Reshaping a nanobody against a DUF503 protein

The target was a DUF503 domain-containing protein from the bacterium Dolosicoccus paucivorans. The site on it spanned one face of a helix, the beta strands alongside, and a little of the neighbouring loops.

The target sequence: MSYVIVTAYEVELYFFESHHLKDKRRVLKSLIQRGRQRFGLSISEVDHLDHWQTGTIGLAIVSNSDSHNERIIDRFLKAIEEWYPVEITKLSRY

The starting nanobody: QVQLQESGGGLVQAGGSLRLSCAASGSSLKIYTWGWYRQAPGKQREFVAISRKKFTSYAGSVKGRFTISRDNAKNTVYLQMNSLEPEDTAVYYCNVPTDDGDYWGQGTQVTVSA

The predicted pose of the binder on its target:
């Protein structure tokens, strides 16, 4: 079978220690960079760009396995709530 | 190690309903994410539904007809399938991605007759 499996998610985040847009952007920039470097994700902020306390990221990963992709994404989602002062408030898979 | 067991499949007429279950067993379980997938003969396995913590998401073809839910005390996830169509005919698999590995059940057959 041909097995190029792309898995994509939209993730909405609440930045509960943010008081200014600069606070959110600093945290989100770090979160995005680590998602790319440590988890191999394609990831960007896709909505709420000017909101000081809310951000929405889109992410994707490719491999030959749905379960592999979901495992990596699950690890990332756990990690961001552990490493950053953020809460996931919406999660949608495409 | 985690073992998954699906049940609840069967033969049903179009418009009918089925409820699938997937029970997880094994040591040291902490499962955040559950998925349902399906595979029709000659086709690739496809995403149906996912539950992570309080969040759920569905494939477009089943949205509004299928509902994923779970009972964390029983380590069990459910897929309520309503308004079934012949195109829903497939083997349904549950999946959990864990830090110790990716686990799949053996599958349960769902057949929807016209």
């Amino acid at each position: 079978m041909s097995y190029v499996i792309v898995t994509a998610y939209e993730v909405e985040l609440y930045f509960f220690e943010s008081h200014h847009l600069k606070d959110k952007r600093r945290v989100l920039k770090s979160l995005i960079q680590r998602g790319r470097q440590r988890f191999g994700l394609s990831i960007s902020e896709v909505d709420h760009l000017d909101h000081w306390q809310t951000g929405t990221i889109g992410l994707a990963i490719v491999s030959n396995s749905d379960s592999h992709n979901e495992r990596i994404i699950d690890r990332f989602l756990k990690a961001i709530e552990e490493w950053y002062p953020v809460e996931i408030t919406k999660l949608s898979r495409y | 190690q985690v073992q998954l067991q699906e049940s609840g499949g069967g033969l049903v007429q179009a418009g009918g309903s089925l409820r699938l279950s997937c029970a997880a067993s094994g040591s040291s379980l902490k499962i955040y994410t559950w998925g349902w997938y399906r595979q029709a003969p000659g086709k690739q396995r496809e995403f149906v539904a996912i539950s992570r913590k309080k969040f759920t998401s569905y494939a477009g073809s089943v949205k509004g007809r299928f509902t994923i839910s779970r009972d964390n005390a029983k380590n069990t996830v459910y897929l309520q399938m309503n308004s079934l169509e012949p195109e829903d005919t497939a083997v349904y698999y549950c999946n959990v991605p864990t830090d110790d590995g990716d686990y799949w059940g053996q599958g349960t057959q769902v057949t929807v007759s016209a």

Residues are numbered sequentially along each chain, with no antibody numbering scheme. The target's helix presented a row of charges, including E70, R71, D74, K78 and E81, while the strand from I88 to R93 mixed greasy and polar side chains. The nanobody began with its CDR1 and CDR3 loops on the helix and CDR2 reaching across to the strand.

Every structure and every change in binding described here was predicted, and none was measured. Each variant was built on the best design up to that point, called the reference, and compared with it. Substitutions always refer to the nanobody.

F55W was expected to weaken the complex greatly. In CDR2, F55 lay along the target's strand, against I88, T89, K90 and L91. Tryptophan kept most of that footprint but lost T89. A larger ring offers more surface to bury only if it can lie flush, and this one may have fitted the strand less well.

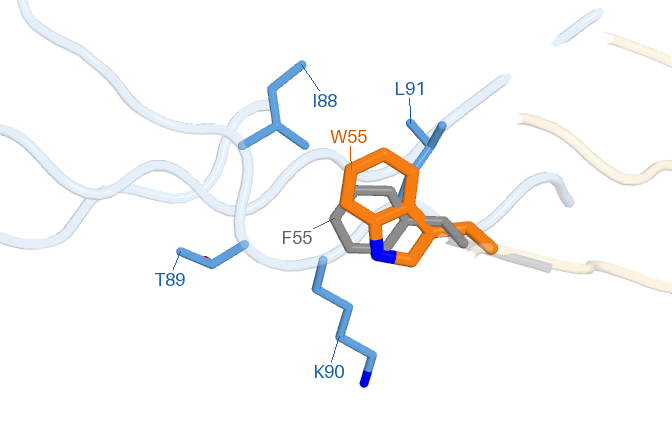
F55W beside target residues I88, T89, K90 and L91, with the old side chain in gray, the new one in orange and the target's residues in blue. Each close-up shows one of several predicted models, with close polar atoms joined by dashes; the text counts only contacts that most of the models share.

With S57W, the modelled binder held the target less firmly. This CDR2 serine had touched the target's S92 and R93 and hydrogen-bonded to the backbone of R93. The tryptophan added contact with target Y9 and bonded to the backbone of L91 instead. Other contacts rearranged, with the binder's R52 gaining hydrogen bonds and its Y37 losing one to R93. The bulk probably cost more in fit than the new contacts repaid.

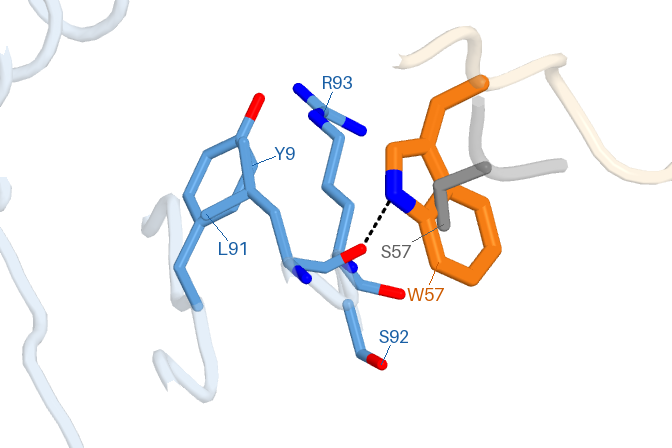
S57W with target residues Y9, L91, S92 and R93.

What R52V+P97L produced was much weaker predicted binding. R52, in CDR2, had formed a salt bridge with the target's D74 and leaned on L77 and L91, while P97, in CDR3, rested against E70 and R71. Valine has far less reach than arginine, and leucine gives up proline's backbone rigidity. The variant had no reliable modelled pose, and the blame could not be divided between the substitutions.

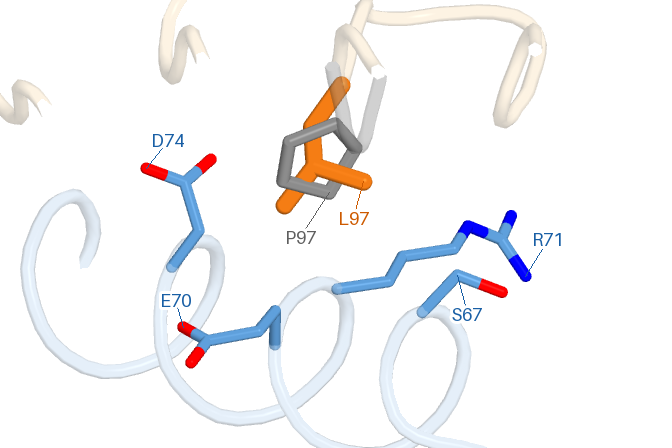
P97L with target residues S67, E70, R71 and D74.

D102N gave a worse binder in the prediction. The CDR3 aspartate had made a salt bridge with the target's R71 and a hydrogen bond to the backbone of H68. Asparagine, similar in shape but neutral, lost both and bonded to S67. New hydrogen bonds from the backbone of binder T98 and D99 to R71 did not make up the difference, which suggested that the charge mattered.

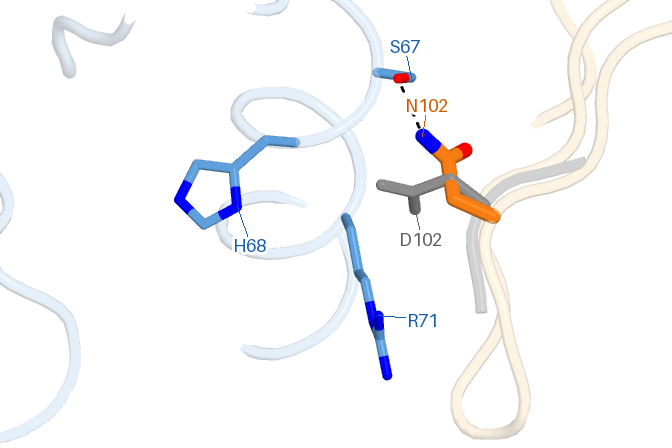
D102N with target residues S67, H68 and R71.

F55I+D102N was predicted to destabilize the complex severely. It replaced the flat ring on the target's strand with a shorter, branched side chain and again removed the charge facing R71. No trustworthy pose emerged. Since D102N alone had done less harm, isoleucine probably added to the damage, though it was never tried by itself.

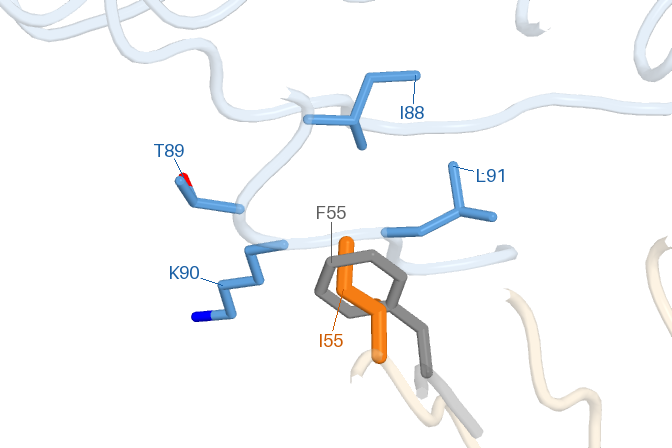
F55I with target residues I88, T89, K90 and L91.

With D99W, the binder's computed grip was far looser. D99, in CDR3, had formed salt bridges with both R75 and K78 on the target's helix. The variant could not be placed with confidence, so its new contacts were unknown, but a bulky, neutral ring is a poor stand-in for a carboxylate between positive charges.

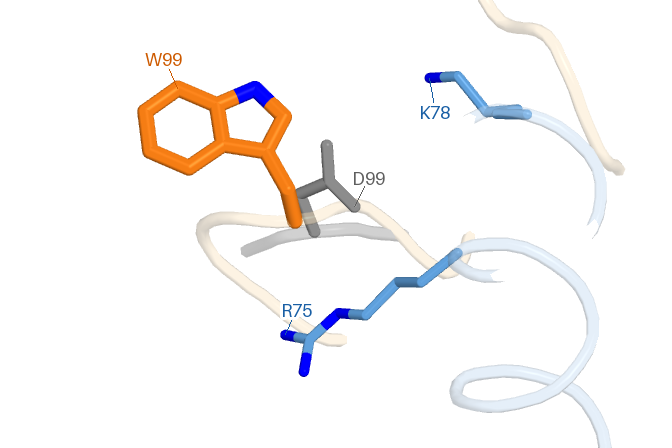
D99W with target residues R75 and K78.

The result of D102H was much weaker predicted binding, again without a dependable pose. Like asparagine, histidine lacks the negative charge that had paired with the target's R71. It is also larger, and crowding near S67 and H68 might explain why it fared worse.

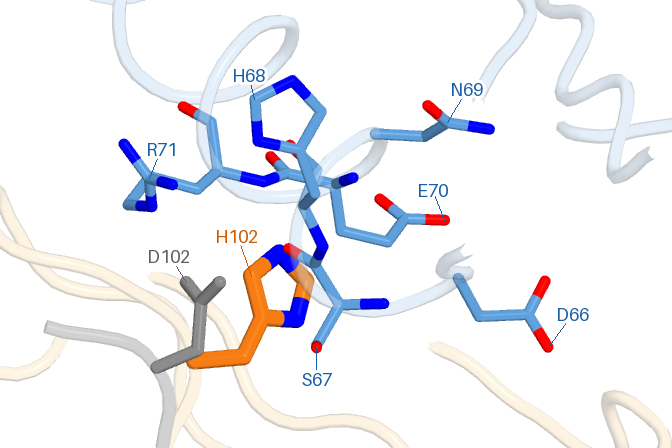
D102H laid onto the earlier design's pose, with target residues D66 through R71.

R52F+K54T made for a poorer binder in the model. In CDR2, phenylalanine gave up the salt bridge to the target's D74, kept L77 and L91, and reached I88. K54 had only grazed target E87 and I88, and threonine made no lasting contact. The framework residue Y37 also switched its hydrogen bond from target R93 to E70. With both substitutions made together, the loss could not be assigned to either.

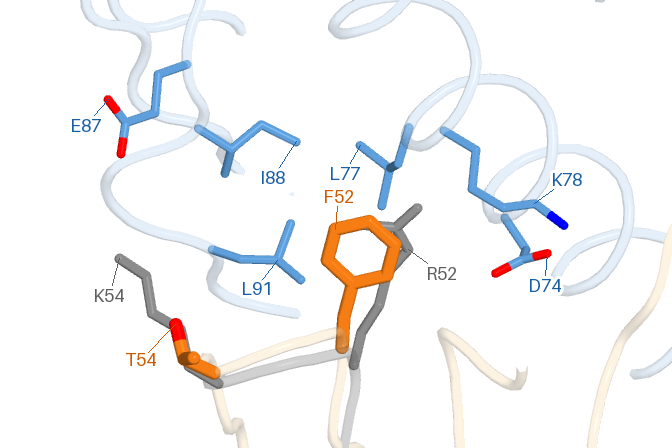
R52F+K54T with target residues D74, L77, K78, E87, I88 and L91.

I50H was expected to weaken the complex. The CDR2 isoleucine had only brushed the target's Y9, E70 and R93, whereas histidine pressed against E70. Binder R52 gained a salt bridge to E70 and Y37 bonded to D66, but Y37 and S57 both lost their hydrogen bonds to R93. The ring seemed to gain contact with the helix at the strand's expense.

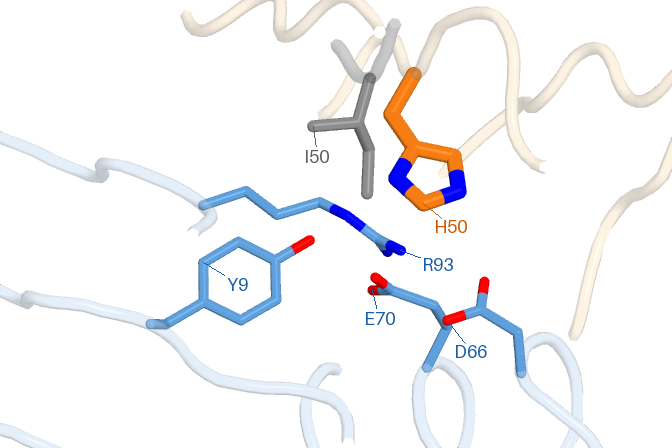
I50H with target residues Y9, D66, E70 and R93.

With S57T, the binder was predicted to hold the target more firmly, and this variant became the reference. Threonine traded serine's contact with target S92 and its bond to the R93 backbone for a hydrogen bond to Y9, while nestling against Y9, L91 and R93. It keeps a hydroxyl and adds just a methyl group, which plausibly suited a spot where tryptophan had been too large.

The whole pose shifted as well. Binder T33 settled against target D74, and the framework's Q44 bonded to the backbone of N64, while the bond from Y37 to R93 and the salt bridge from binder K53 to target E81 were lost. The gain may therefore have reflected the new seating as much as the local contacts.

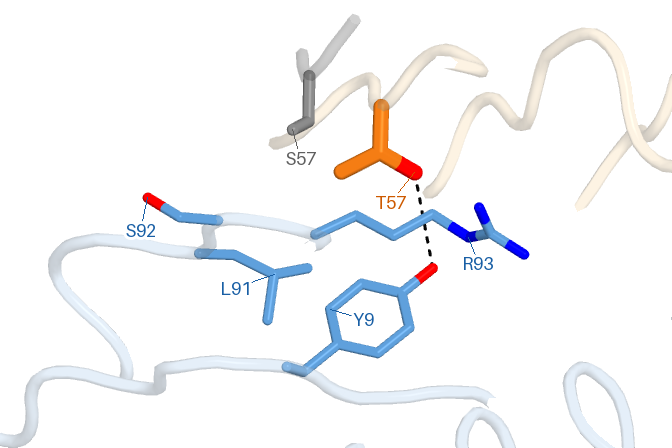
S57T with target residues Y9, L91, S92 and R93.

What F55W produced on this new reference was weaker computed binding. This time the tryptophan kept the target's T89 but lost K90, and neighbouring binder residue K54 lost a hydrogen bond to the backbone of I88. In both settings, the larger ring covered less of the strand than phenylalanine had.

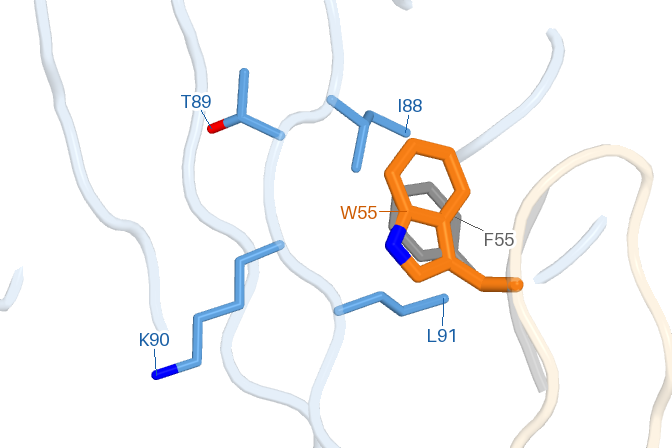
F55W in the S57T background, with target residues I88, T89, K90 and L91.

Y32Q gave a better predicted binder and was carried forward alongside S57T. At this CDR1 position, tyrosine and glutamine both lay against the target's K78. The differences appeared in CDR2, where K53 regained its salt bridge to target E81 and K54 lost its bond to the I88 backbone. A slimmer, more flexible side chain may have let the loops settle against the helix, though the local contact alone did not explain the gain.

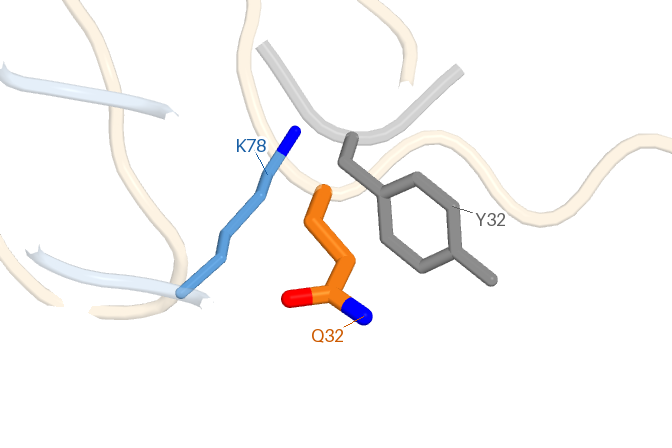
Y32Q with target residue K78.

Y58N+P97G was expected to weaken the complex sharply. Neither original residue had much contact in this reference: Y58, in CDR2, skimmed the target's R93, and P97 skimmed R71, D74 and K78. Asparagine made no steady contact, and glycine retained only a light touch on R71. Binder K54 recovered its bond to I88, but the K53 salt bridge to E81 disappeared. Glycine may have loosened CDR3, although its effect could not be separated from that of Y58N.

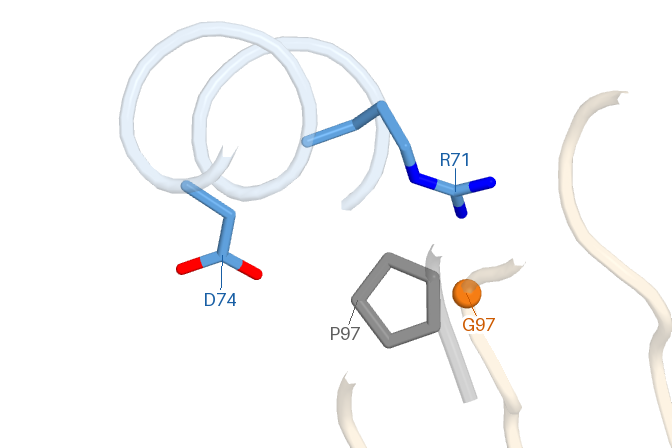
P97G with target residues R71 and D74.

With I50F, the modelled binder held on less tightly. Isoleucine by now sat against the target's E70, and phenylalanine kept that contact and extended to D74. Extra contact need not be favourable, since a nonpolar ring can screen acidic groups from water without giving them a partner. As with histidine, a ring seemed a poor match for this position.

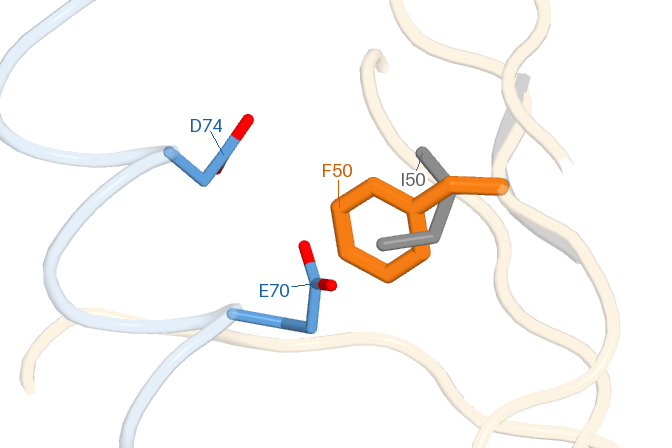
I50F with target residues E70 and D74.

T33G led to far weaker predicted binding. The CDR1 threonine had both rested on the target's D74 and hydrogen-bonded to it, while glycine, with no side chain, hardly reached it. CDR2 made new contacts with the strand at I88 and L91, but R52 lost target L77 and K53 lost E81. The threonine appeared to be a small but important anchor on the helix.

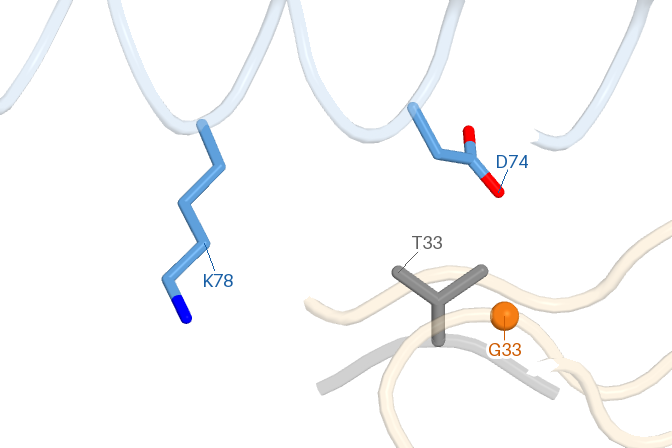
T33G with target residues D74 and K78.

L29S+R52F yielded a better binder by prediction and became the reference. Position 29, in CDR1, had no steady contact with the target before or after. At position 52, phenylalanine gave up the salt bridge to target D74, kept L77 and added K78, whose long hydrocarbon stem can support a ring. Binder T33 gained a hydrogen bond to K78, and T57 made firmer contact with L91.

R52F had earlier been part of a losing pair, but with a different partner and before S57T and Y32Q. The shifted pose may have suited the ring better, or the partner substitutions may have made the difference. Neither variant isolated it.

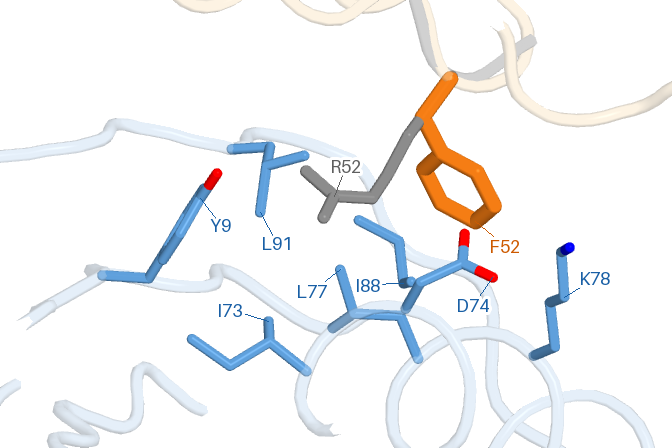
R52F with target residues Y9, I73, D74, L77, K78, I88 and L91.

I50V was expected to leave the complex about as stable as before, and the reference kept its isoleucine. Valine, shorter by a carbon, only brushed the target's E70. Close contact there seemed to add little, and a compact, branched side chain was tolerated where rings had not been.

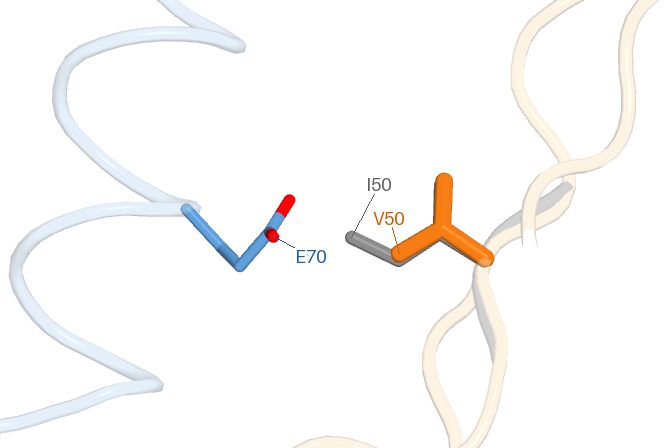
I50V with target residue E70.

The best design overall carried L29S+Y32Q+R52F+S57T. It was predicted to bind far better than the starting nanobody, and its interface was modelled with confidence.

The final sequence: QVQLQESGGGLVQAGGSLRLSCAASGSSSKIQTWGWYRQAPGKQREFVAISFKKFTTYAGSVKGRFTISRDNAKNTVYLQMNSLEPEDTAVYYCNVPTDDGDYWGQGTQVTVSA

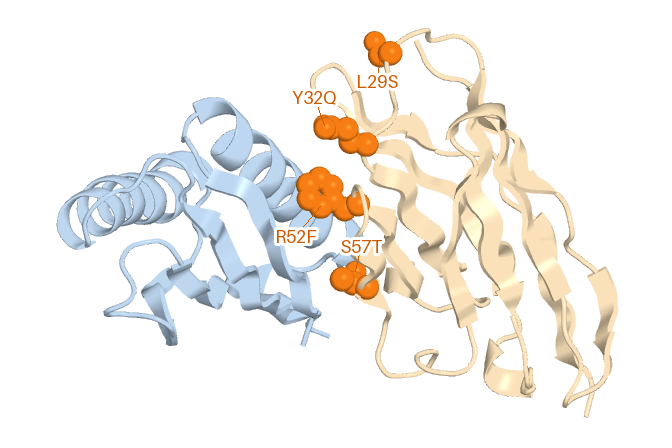
The whole final complex, with the target in pale blue, the binder in pale orange and the side chains that differ from the start as orange spheres.

Against the target's helix, the predictions favoured polar and charged partners: threonine at binder position 33 for D74 and K78, glutamine over tyrosine at 32, and aspartate at 102 for R71. Aspartate at 99, which began opposite R75 and K78, also looked worth keeping. K53 paired with E81 in the final design, though one gain came despite losing that bridge. Phenylalanine at 52 lay against L77 and K78, but its benefit was seen only together with L29S in the later background.

Against the strands, the predictions favoured a close fit over size, with phenylalanine at binder position 55 along target I88 to L91 and threonine at 57 beside Y9, L91 and R93. Position 50, facing E70, did best with isoleucine or valine. The changes they disfavoured were tryptophan at 55, 57 or 99, rings at 50, loss of the charge at 102 and glycine at 33. Proline at 97 seemed safest left alone, although it was only ever replaced as part of a pair.